Engineer: The target is the toxin RelG: MTWKVEYLASAAKSFKKIDPQHRRRIRAYLEERVVSLDHPRQLGKPLRGELTEFWRYRVGDYRIICQIQDDRLVVLVVRAAHRKDVYEG

The starting minibinder is: NNEEEAEFIKQLMEGSIEDFVFDVIEEAASKERAARVLRLGYRKLKNPKKRKKLVNALKSILEDPGYKKLFSFSKRGRKLYKELKKVLKELQ

Computed backbone of the complex, before any changes:
Amino acid sequence: MTWKVEYLASAAKSFKKIDPQHRRRIRAYLEERVVSLDHPRQLGKPLRGELTEFWRYRVGDYRIICQIQDDRLVVLVVRAAHRKDVYEG
Amino acid sequence: NNEEEAEFIKQLMEGSIEDFVFDVIEEAASKERAARVLRLGYRKLKNPKKRKKLVNALKSILEDPGYKKLFSFSKRGRKLYKELKKVLKELQ
């Protein structure tokens, strides 16, 4: 059984808008470092308080928020965006 | 916890207002703590332009489709969303 990366539909749409170089870097991080070790919580950190079911990774200036689904062995990307996109974009 | 609040405020004063708002929402121990820290940060800034940047950052996060989806995953997330909207209305 092997962990895999999936994207929520809305996250997939926004991910396609990211510059191709940064998309490749983010995808490589998630697929080659996060899920390839079978311990997706080894990197990144949990959100806290009312959002404790989510995990955050950082790739350069991008914040990648995921839900780690242990029963399916899936790292589900919920949001992937530049840290400034919410304010400027 | 006063130590958590002090650390967030230190980050606000030394760093970016937008990063402060992101970090409080994602990392505060509870919705009550998040609300208290945002109100405290607003008071500490004193400068009207900096206060407006804090309010705009909070507003932008609450309107962001990705964050809105994230808040909607659970009852706790929806309660956090409602608390943050209450703070936004209070500070506007």
């Amino acid at each position: 059984m092997t962990w895999k990366v999936e994207y929520l539909a809305s996250a997939a749409k926004s991910f396609k808008k990211i510059d191709p170089q940064h998309r490749r870097r983010i995808r490589a991080y998630l697929e080659e470092r996060v899920v390839s070790l079978d311990h997706p919580r080894q990197l990144g950190k949990p959100l806290r308080g009312e959002l404790t079911e989510f995990w955050r990774y950082r790739v350069g200036d991008y914040r990648i928020i995921c839900q780690i689904q242990d029963d399916r062995l899936v790292v589900l990307v919920v949001r992937a965006a530049h840290r400034k996109d919410v304010y400027e974009g | 916890n006063n130590e958590e609040e002090a650390e967030f405020i230190k980050q606000l004063m030394e760093g970016s207002i937008e990063d402060f708002v992101f970090d409080v929402i994602e990392e505060a121990a509870s919705k009550e703590r998040a609300a208290r820290v945002l109100r405290l940060g607003y008071r500490k800034l004193k400068n009207p332009k900096k206060r407006k940047k804090l309010v705009n950052a909070l507003k932008s996060i609450l309107e962001d489709p990705g964050y809105k989806k994230l808040f909607s995953f659970s009852k706790r997330g929806r309660k956090l969303y409602k608390e943050l909207k209450k703070v936004l209305k209070e500070l506007q």

Analyst: All structures and binding changes here come from a computer model judging predicted interfaces, not from measurement.

Engineer: The binder's Glu18, in helix 2, rests against the target's Tyr87. What does E18Q do?

Analyst: The variant is neither a better nor a poorer predicted binder, so the starting design remains the incumbent. Gln18 leaves Tyr87 and only grazes the target's Lys84 and Val86. The charge here seems dispensable.

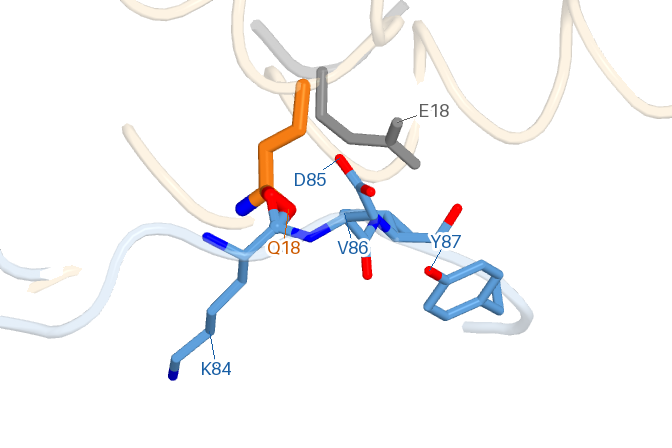
E18Q near the target's Lys84, Val86 and Tyr87, with the old side chain gray, the new one orange and target residues blue. Throughout, dashed lines are the polar contacts of just the one model drawn; only those that persist from model to model count as bonds in the text.

Engineer: Ala57 in binder helix 4 also touches the target's Tyr87. What about A57E?

Analyst: That makes a poorer predicted binder. Glu57 loses Tyr87 and just brushes the target's Val86. A long, charged side chain probably fits badly against this largely nonpolar patch.

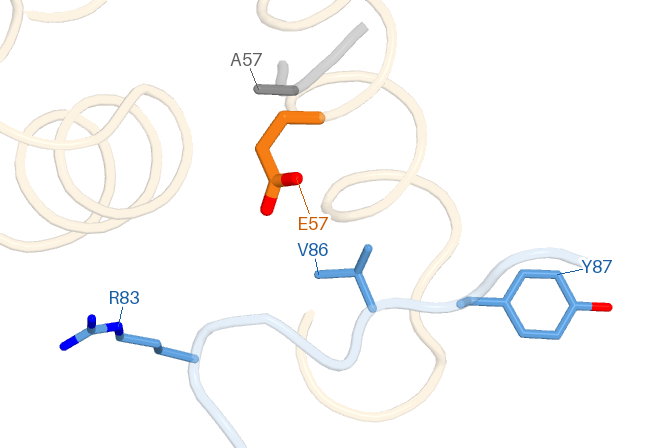
A57E with the target's Arg83, Val86 and Tyr87.

Engineer: Phe22 in binder helix 2 lies against the target's Arg63 and Val86. How does F22E fare?

Analyst: It is a better predicted binder and becomes the incumbent. Glu22 gives up Val86 but stays against Arg63, now forming a salt bridge. An acid likely complements this arginine-rich surface better than a neutral ring.

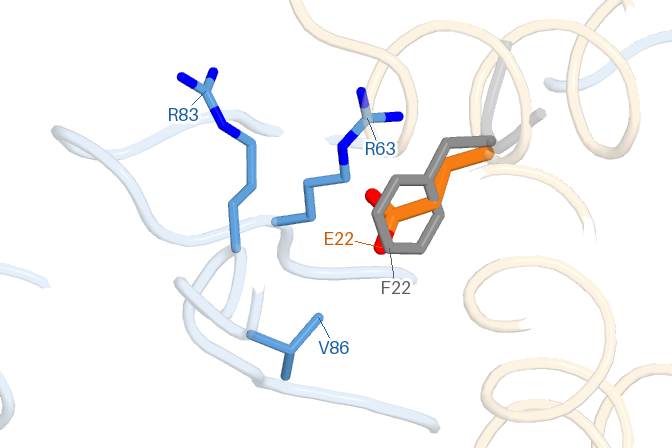
F22E with the target's Arg63, Arg83 and Val86.

Engineer: Lys31 in binder helix 3 touches the target's Glu50 and hydrogen-bonds to it through the backbone. And K31R?

Analyst: Predicted binding is essentially unchanged, so Lys31 stays. Arg31 keeps those contacts and adds a salt bridge to Glu50, which may be worth little when lysine already supplies a positive charge.

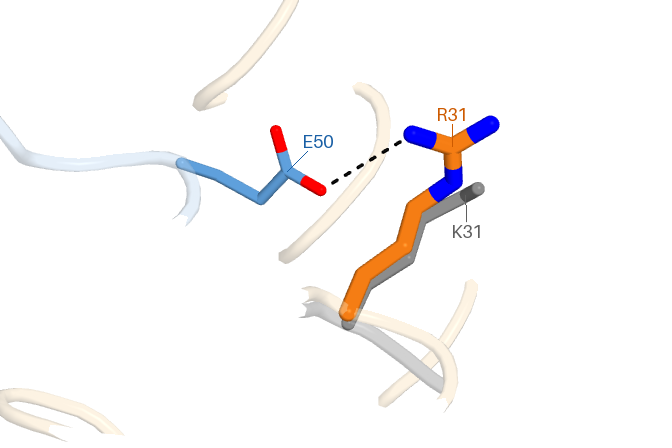
K31R beside the target's Glu50.

Engineer: Suppose the binder takes E18I and S30D. Glu18 meets the target's Tyr87, while Ser30, in a loop, skims its Gly49 and Glu50.

Analyst: The pair gives a poorer predicted binder. Ile18 still meets Tyr87, and Asp30 remains at the fringe. An acid near Glu50 could be repelled, but this variant cannot separate the substitutions.

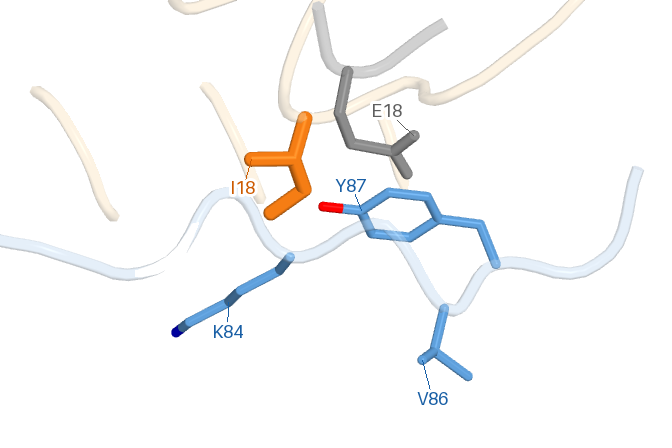
E18I with the target's Lys84, Val86 and Tyr87.

Engineer: What about E26R with R76E? The binder's Glu26 touches the target's Leu47, bonds backbone to backbone with Arg48, and pairs with Arg56 and Arg63. Arg76, in binder helix 6, pairs with the target's Glu50 and hydrogen-bonds to the Gly49 backbone.

Analyst: This is a far poorer predicted binder. No reliable bound arrangement emerges, so new contacts cannot be read. Both reversals would bring like charges together, a plausible cause.

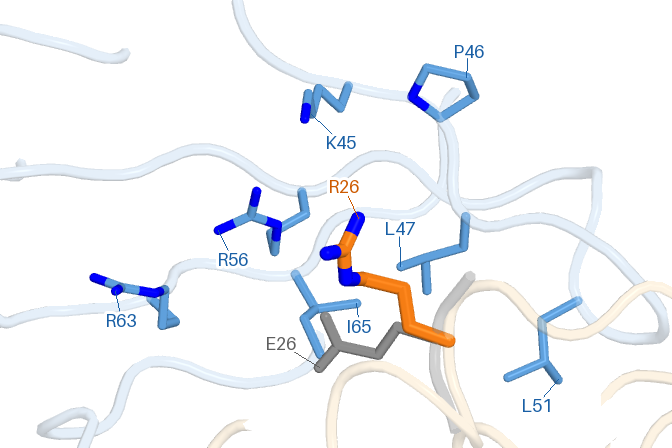
E26R with the target's Leu47, Arg56, Arg63 and neighbors.

Engineer: Consider E22D with A29H. The binder's Glu22 bridges to the target's Arg63, and its loop residue Ala29 lightly touches the target's Arg48 and Gly49.

Analyst: The result is a much poorer predicted binder. Asp22 touches Arg63 without the salt bridge, His29 stays marginal, and the binder's Ala28 loses its backbone hydrogen bond to Gly49. Shorter reach or a disturbed loop could be responsible.

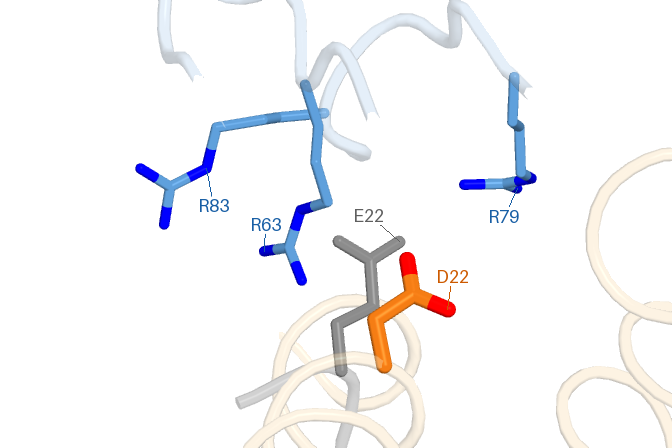
E22D with the target's Arg63, Arg79 and Arg83.

Engineer: And S16W with A29Y? The binder's loop residue Ser16 has no lasting target contact, and Ala29 skims the target's Arg48 and Gly49.

Analyst: Together they make a far poorer predicted binder. Trp16 reaches the target's Arg83, Asp85 and Val86, while Tyr29 grazes Gly49 and Glu50. Ala28 again loses its backbone bond. Bulk at 29 may be unwelcome, though tryptophan could share the blame.

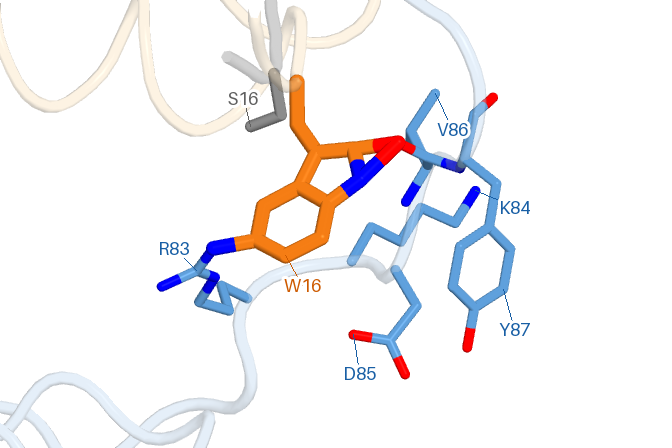
S16W with the target's stretch from Arg83 to Tyr87.

Engineer: What if E22D comes with R76T? The binder's Glu22 pairs with the target's Arg63, and its Arg76 holds the target's Gly49 and Glu50.

Analyst: That variant is a much poorer predicted binder. The binder shifts on the target, and Asp22 pairs with the target's Arg79 instead. Thr76 touches and hydrogen-bonds to Glu50 but offers no salt bridge. Either shortened side chain may loosen the original alignment.

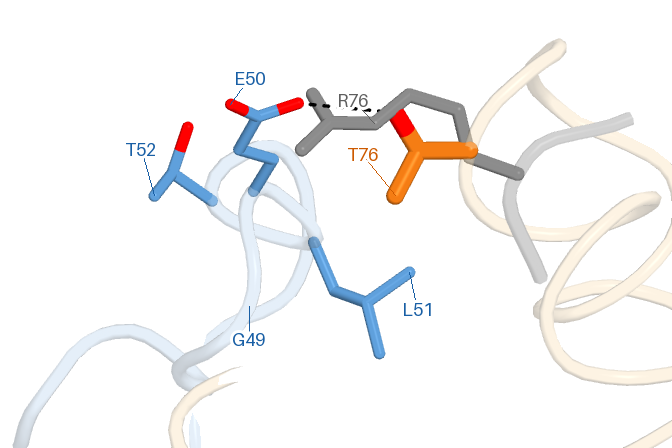
R76T with the target's Gly49, Glu50, Leu51 and Thr52.

Engineer: Take E27V with K69R. Glu27 in binder helix 2 pairs with the target's Arg56, and Lys69 in helix 5 leans on the target's Leu8.

Analyst: A poorer predicted binder results. Arg69 keeps Leu8 and adds a hydrogen bond to the target's Ser10, but Val27 only brushes Arg56 and its surroundings. Losing an acid on this basic surface is the likelier cost, though it is not isolated.

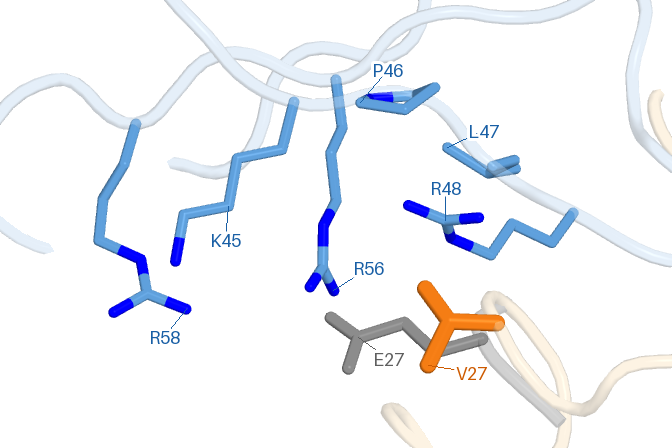
E27V with the target's Lys45, Arg48, Arg56 and neighbors.

Engineer: In binder helix 6, Leu80 sits against the target's Glu50 and Leu51, while Tyr81 makes no consistent target contact. What do L80R and Y81R do?

Analyst: They give a better predicted binder, which takes over as incumbent, carrying F22E along. Arg80 keeps both contacts and adds a salt bridge to Glu50, while Arg81 stays clear of the target. Some polar contacts elsewhere go, including Ala28's backbone bond, so that bond appears dispensable. Arginine at 80 plausibly supplies both a nonpolar stem and a matching charge, but credit belongs to the pair.

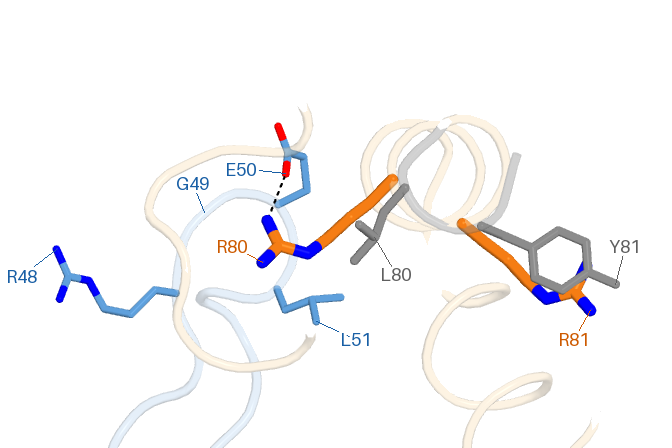
L80R and Y81R with the target's Arg48, Gly49, Glu50 and Leu51.

Engineer: In binder helix 5, Tyr67 touches the target's Arg79, and Leu70 nestles among its Leu51, Phe54 and Ile65. How about Y67W with L70M?

Analyst: The variant is a far poorer predicted binder. Trp67 adds Ile65, while Met70 trades Leu51 for the target's Val78 and Arg79. Branched leucine may fit this hydrophobic patch better, or tryptophan may crowd it; the contacts do not settle which.

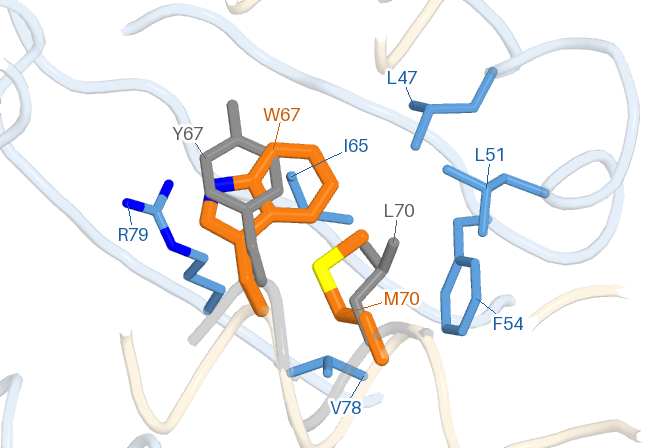
L70M and Y67W with the target's Leu51, Phe54, Ile65, Val78 and Arg79.

Engineer: Gly66 in the same binder helix hardly reaches the target's Arg79. What happens with G66L?

Analyst: It is about as good a predicted binder as the incumbent, which stays. Leu66 meets the target's Ser10 and Arg79, but the binder's Glu22, Ala57 and Ser60 stop resting against the target's Tyr87. Gains and losses may cancel.

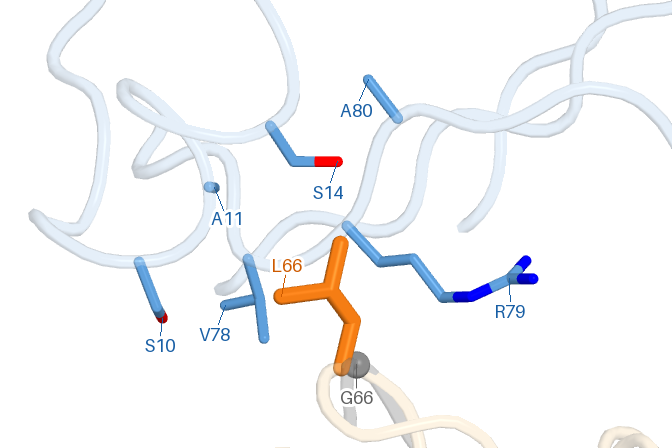
G66L with the target's Ser10, Ser14, Arg79 and neighbors.

Engineer: And S30D alone, where the binder's serine skims the target's Gly49 and Glu50?

Analyst: By itself it makes a poorer predicted binder. Asp30 gains no firm contact and brings negative charge near Glu50. Repulsion would fit both variants containing it.

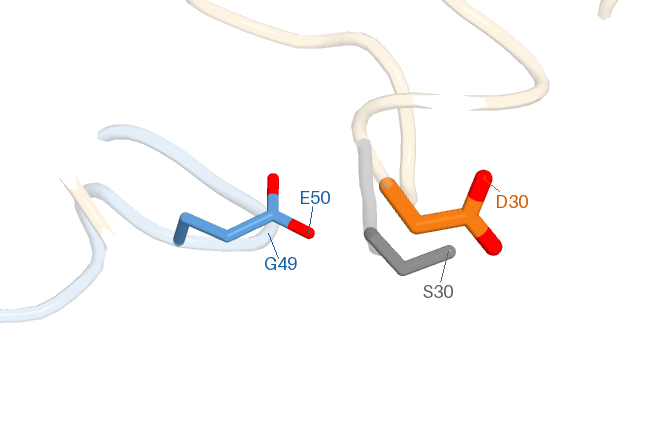
S30D beside the target's Gly49 and Glu50.

Engineer: What does G66E do, given the binder glycine's faint contact with the target's Arg79?

Analyst: It yields a far poorer predicted binder. Glu66 forms a salt bridge with Arg79 and a hydrogen bond to the target's Ser14, while the binder's Glu18 and Glu22 lose the target's Tyr87. The tolerated leucine also costs Tyr87 contacts, so these changes do not explain the drop. Confining a charge here may be expensive.

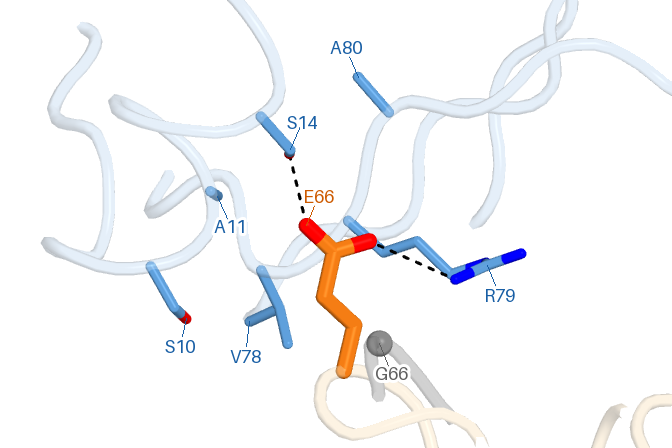
G66E with the target's Ser10, Ser14, Arg79 and neighbors.

Engineer: Consider F73Y with G77K. Phe73 in binder helix 5 contacts the target's Leu8, Phe54, Gln67, Leu76 and Val78. Gly77 in helix 6 grazes the target's Glu50 and Leu51.

Analyst: That is a much poorer predicted binder. Lys77 makes extensive contact, including a salt bridge to the target's Glu53, but Tyr73 retains only Phe54 and Gln67. The hydroxyl may suit this greasy site poorly, or lysine may wedge the surfaces apart.

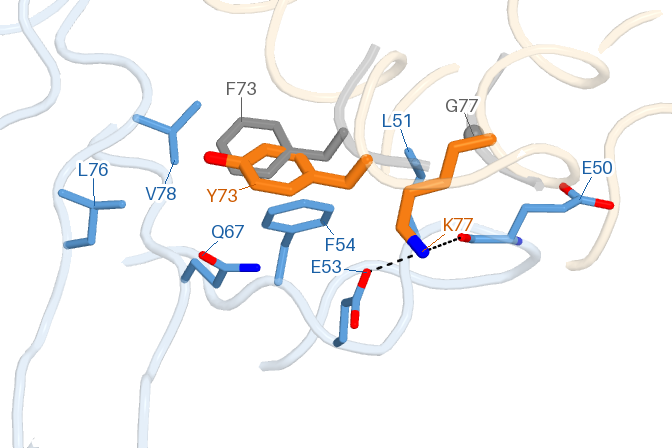
F73Y and G77K with the target's Glu50, Glu53, Phe54, Gln67 and Val78.

Engineer: What about E26R alone? The binder's Glu26 now touches the target's Leu47, bonds to the Arg48 backbone and pairs with Arg56.

Analyst: This too is a far poorer predicted binder. Arg26 keeps Leu47 and the backbone bond but sits close to Arg56, and the binder's Glu22 loses its bridge to the target's Arg63. Attraction has likely become repulsion.

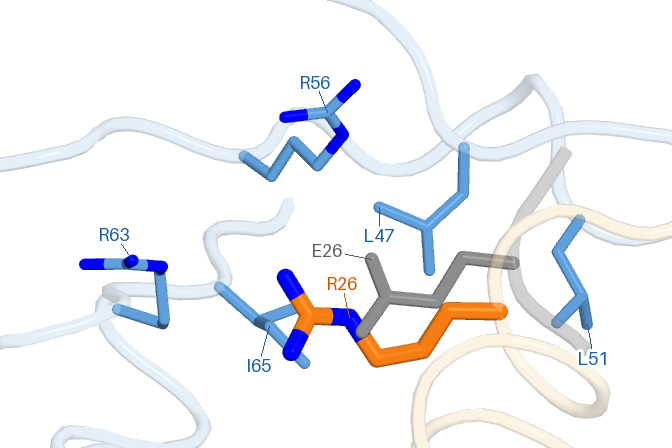
E26R with the target's Leu47, Arg56, Arg63 and Ile65.

Engineer: How do D64E and F73L fare? The binder's loop residue Asp64 pairs with the target's Arg79 and touches Val86, while its Phe73 covers the patch around the target's Phe54.

Analyst: The variant is a comparable predicted binder, and the incumbent stands. Glu64 preserves both contacts. Leu73 keeps the target's Leu8, Phe54 and Val78 while losing Gln67 and Leu76, suggesting that a ring is not essential.

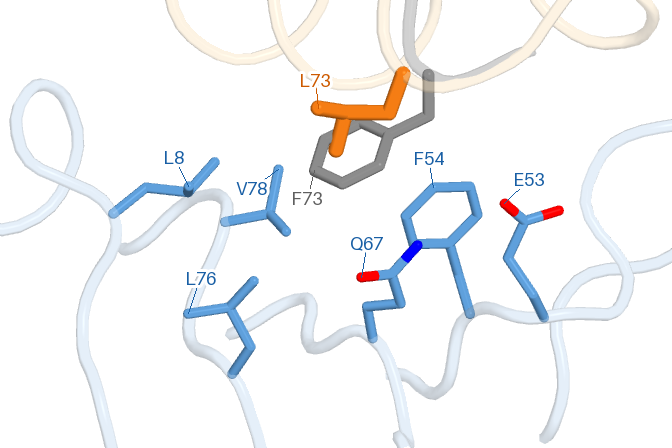
F73L with the target's Leu8, Phe54, Gln67, Leu76 and Val78.

Engineer: And F73V, at that same binder position spanning the target's Leu8, Phe54 and Val78?

Analyst: Valine makes a poorer predicted binder. It touches only Phe54 and is probably too short to cover the patch.

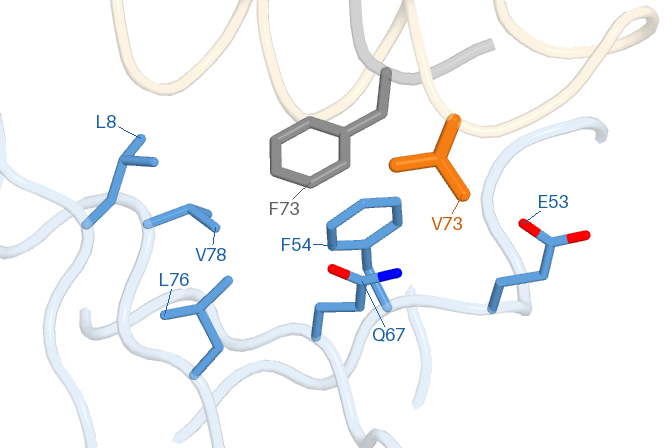
F73V with the target's Leu8, Phe54, Gln67, Leu76 and Val78.

Engineer: Which design is best overall?

Analyst: The incumbent carrying F22E, L80R and Y81R. It is a far better predicted binder than the start, with a confidently modelled interface: NNEEEAEFIKQLMEGSIEDFVEDVIEEAASKERAARVLRLGYRKLKNPKKRKKLVNALKSILEDPGYKKLFSFSKRGRKRRKELKKVLKELQ

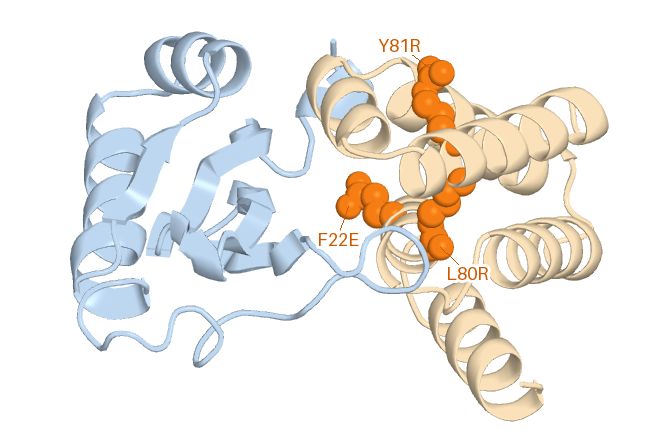
The whole final complex, with the target pale blue, the binder pale orange and side chains differing from the start as orange spheres.

Engineer: So what does RelG want from a binder?

Analyst: The predictions favor an acidic helix 2, with Asp19, Glu22, Asp23, Glu26 and Glu27 facing the target's Lys45, Arg56, Arg63 and Arg83. The evidence is clearest for glutamate at 22 and 26. An acid at binder position 64 meets the target's Arg79.

Around the target's Glu50 they favor positive charge, from the binder's Lys31, Arg76 and Arg80. The target's hydrophobic patch around Phe54 suits the binder's Leu70 and a large nonpolar residue at 73, while small Ala57 suits the target's Tyr87.

They disfavor arginine at binder position 26, acids at 30, 57 and 66, and valine at 73. Aspartate at 22, rings at 29 and replacements for Arg76 also fare badly, though only in combinations. An added salt bridge does not by itself ensure a better predicted binder.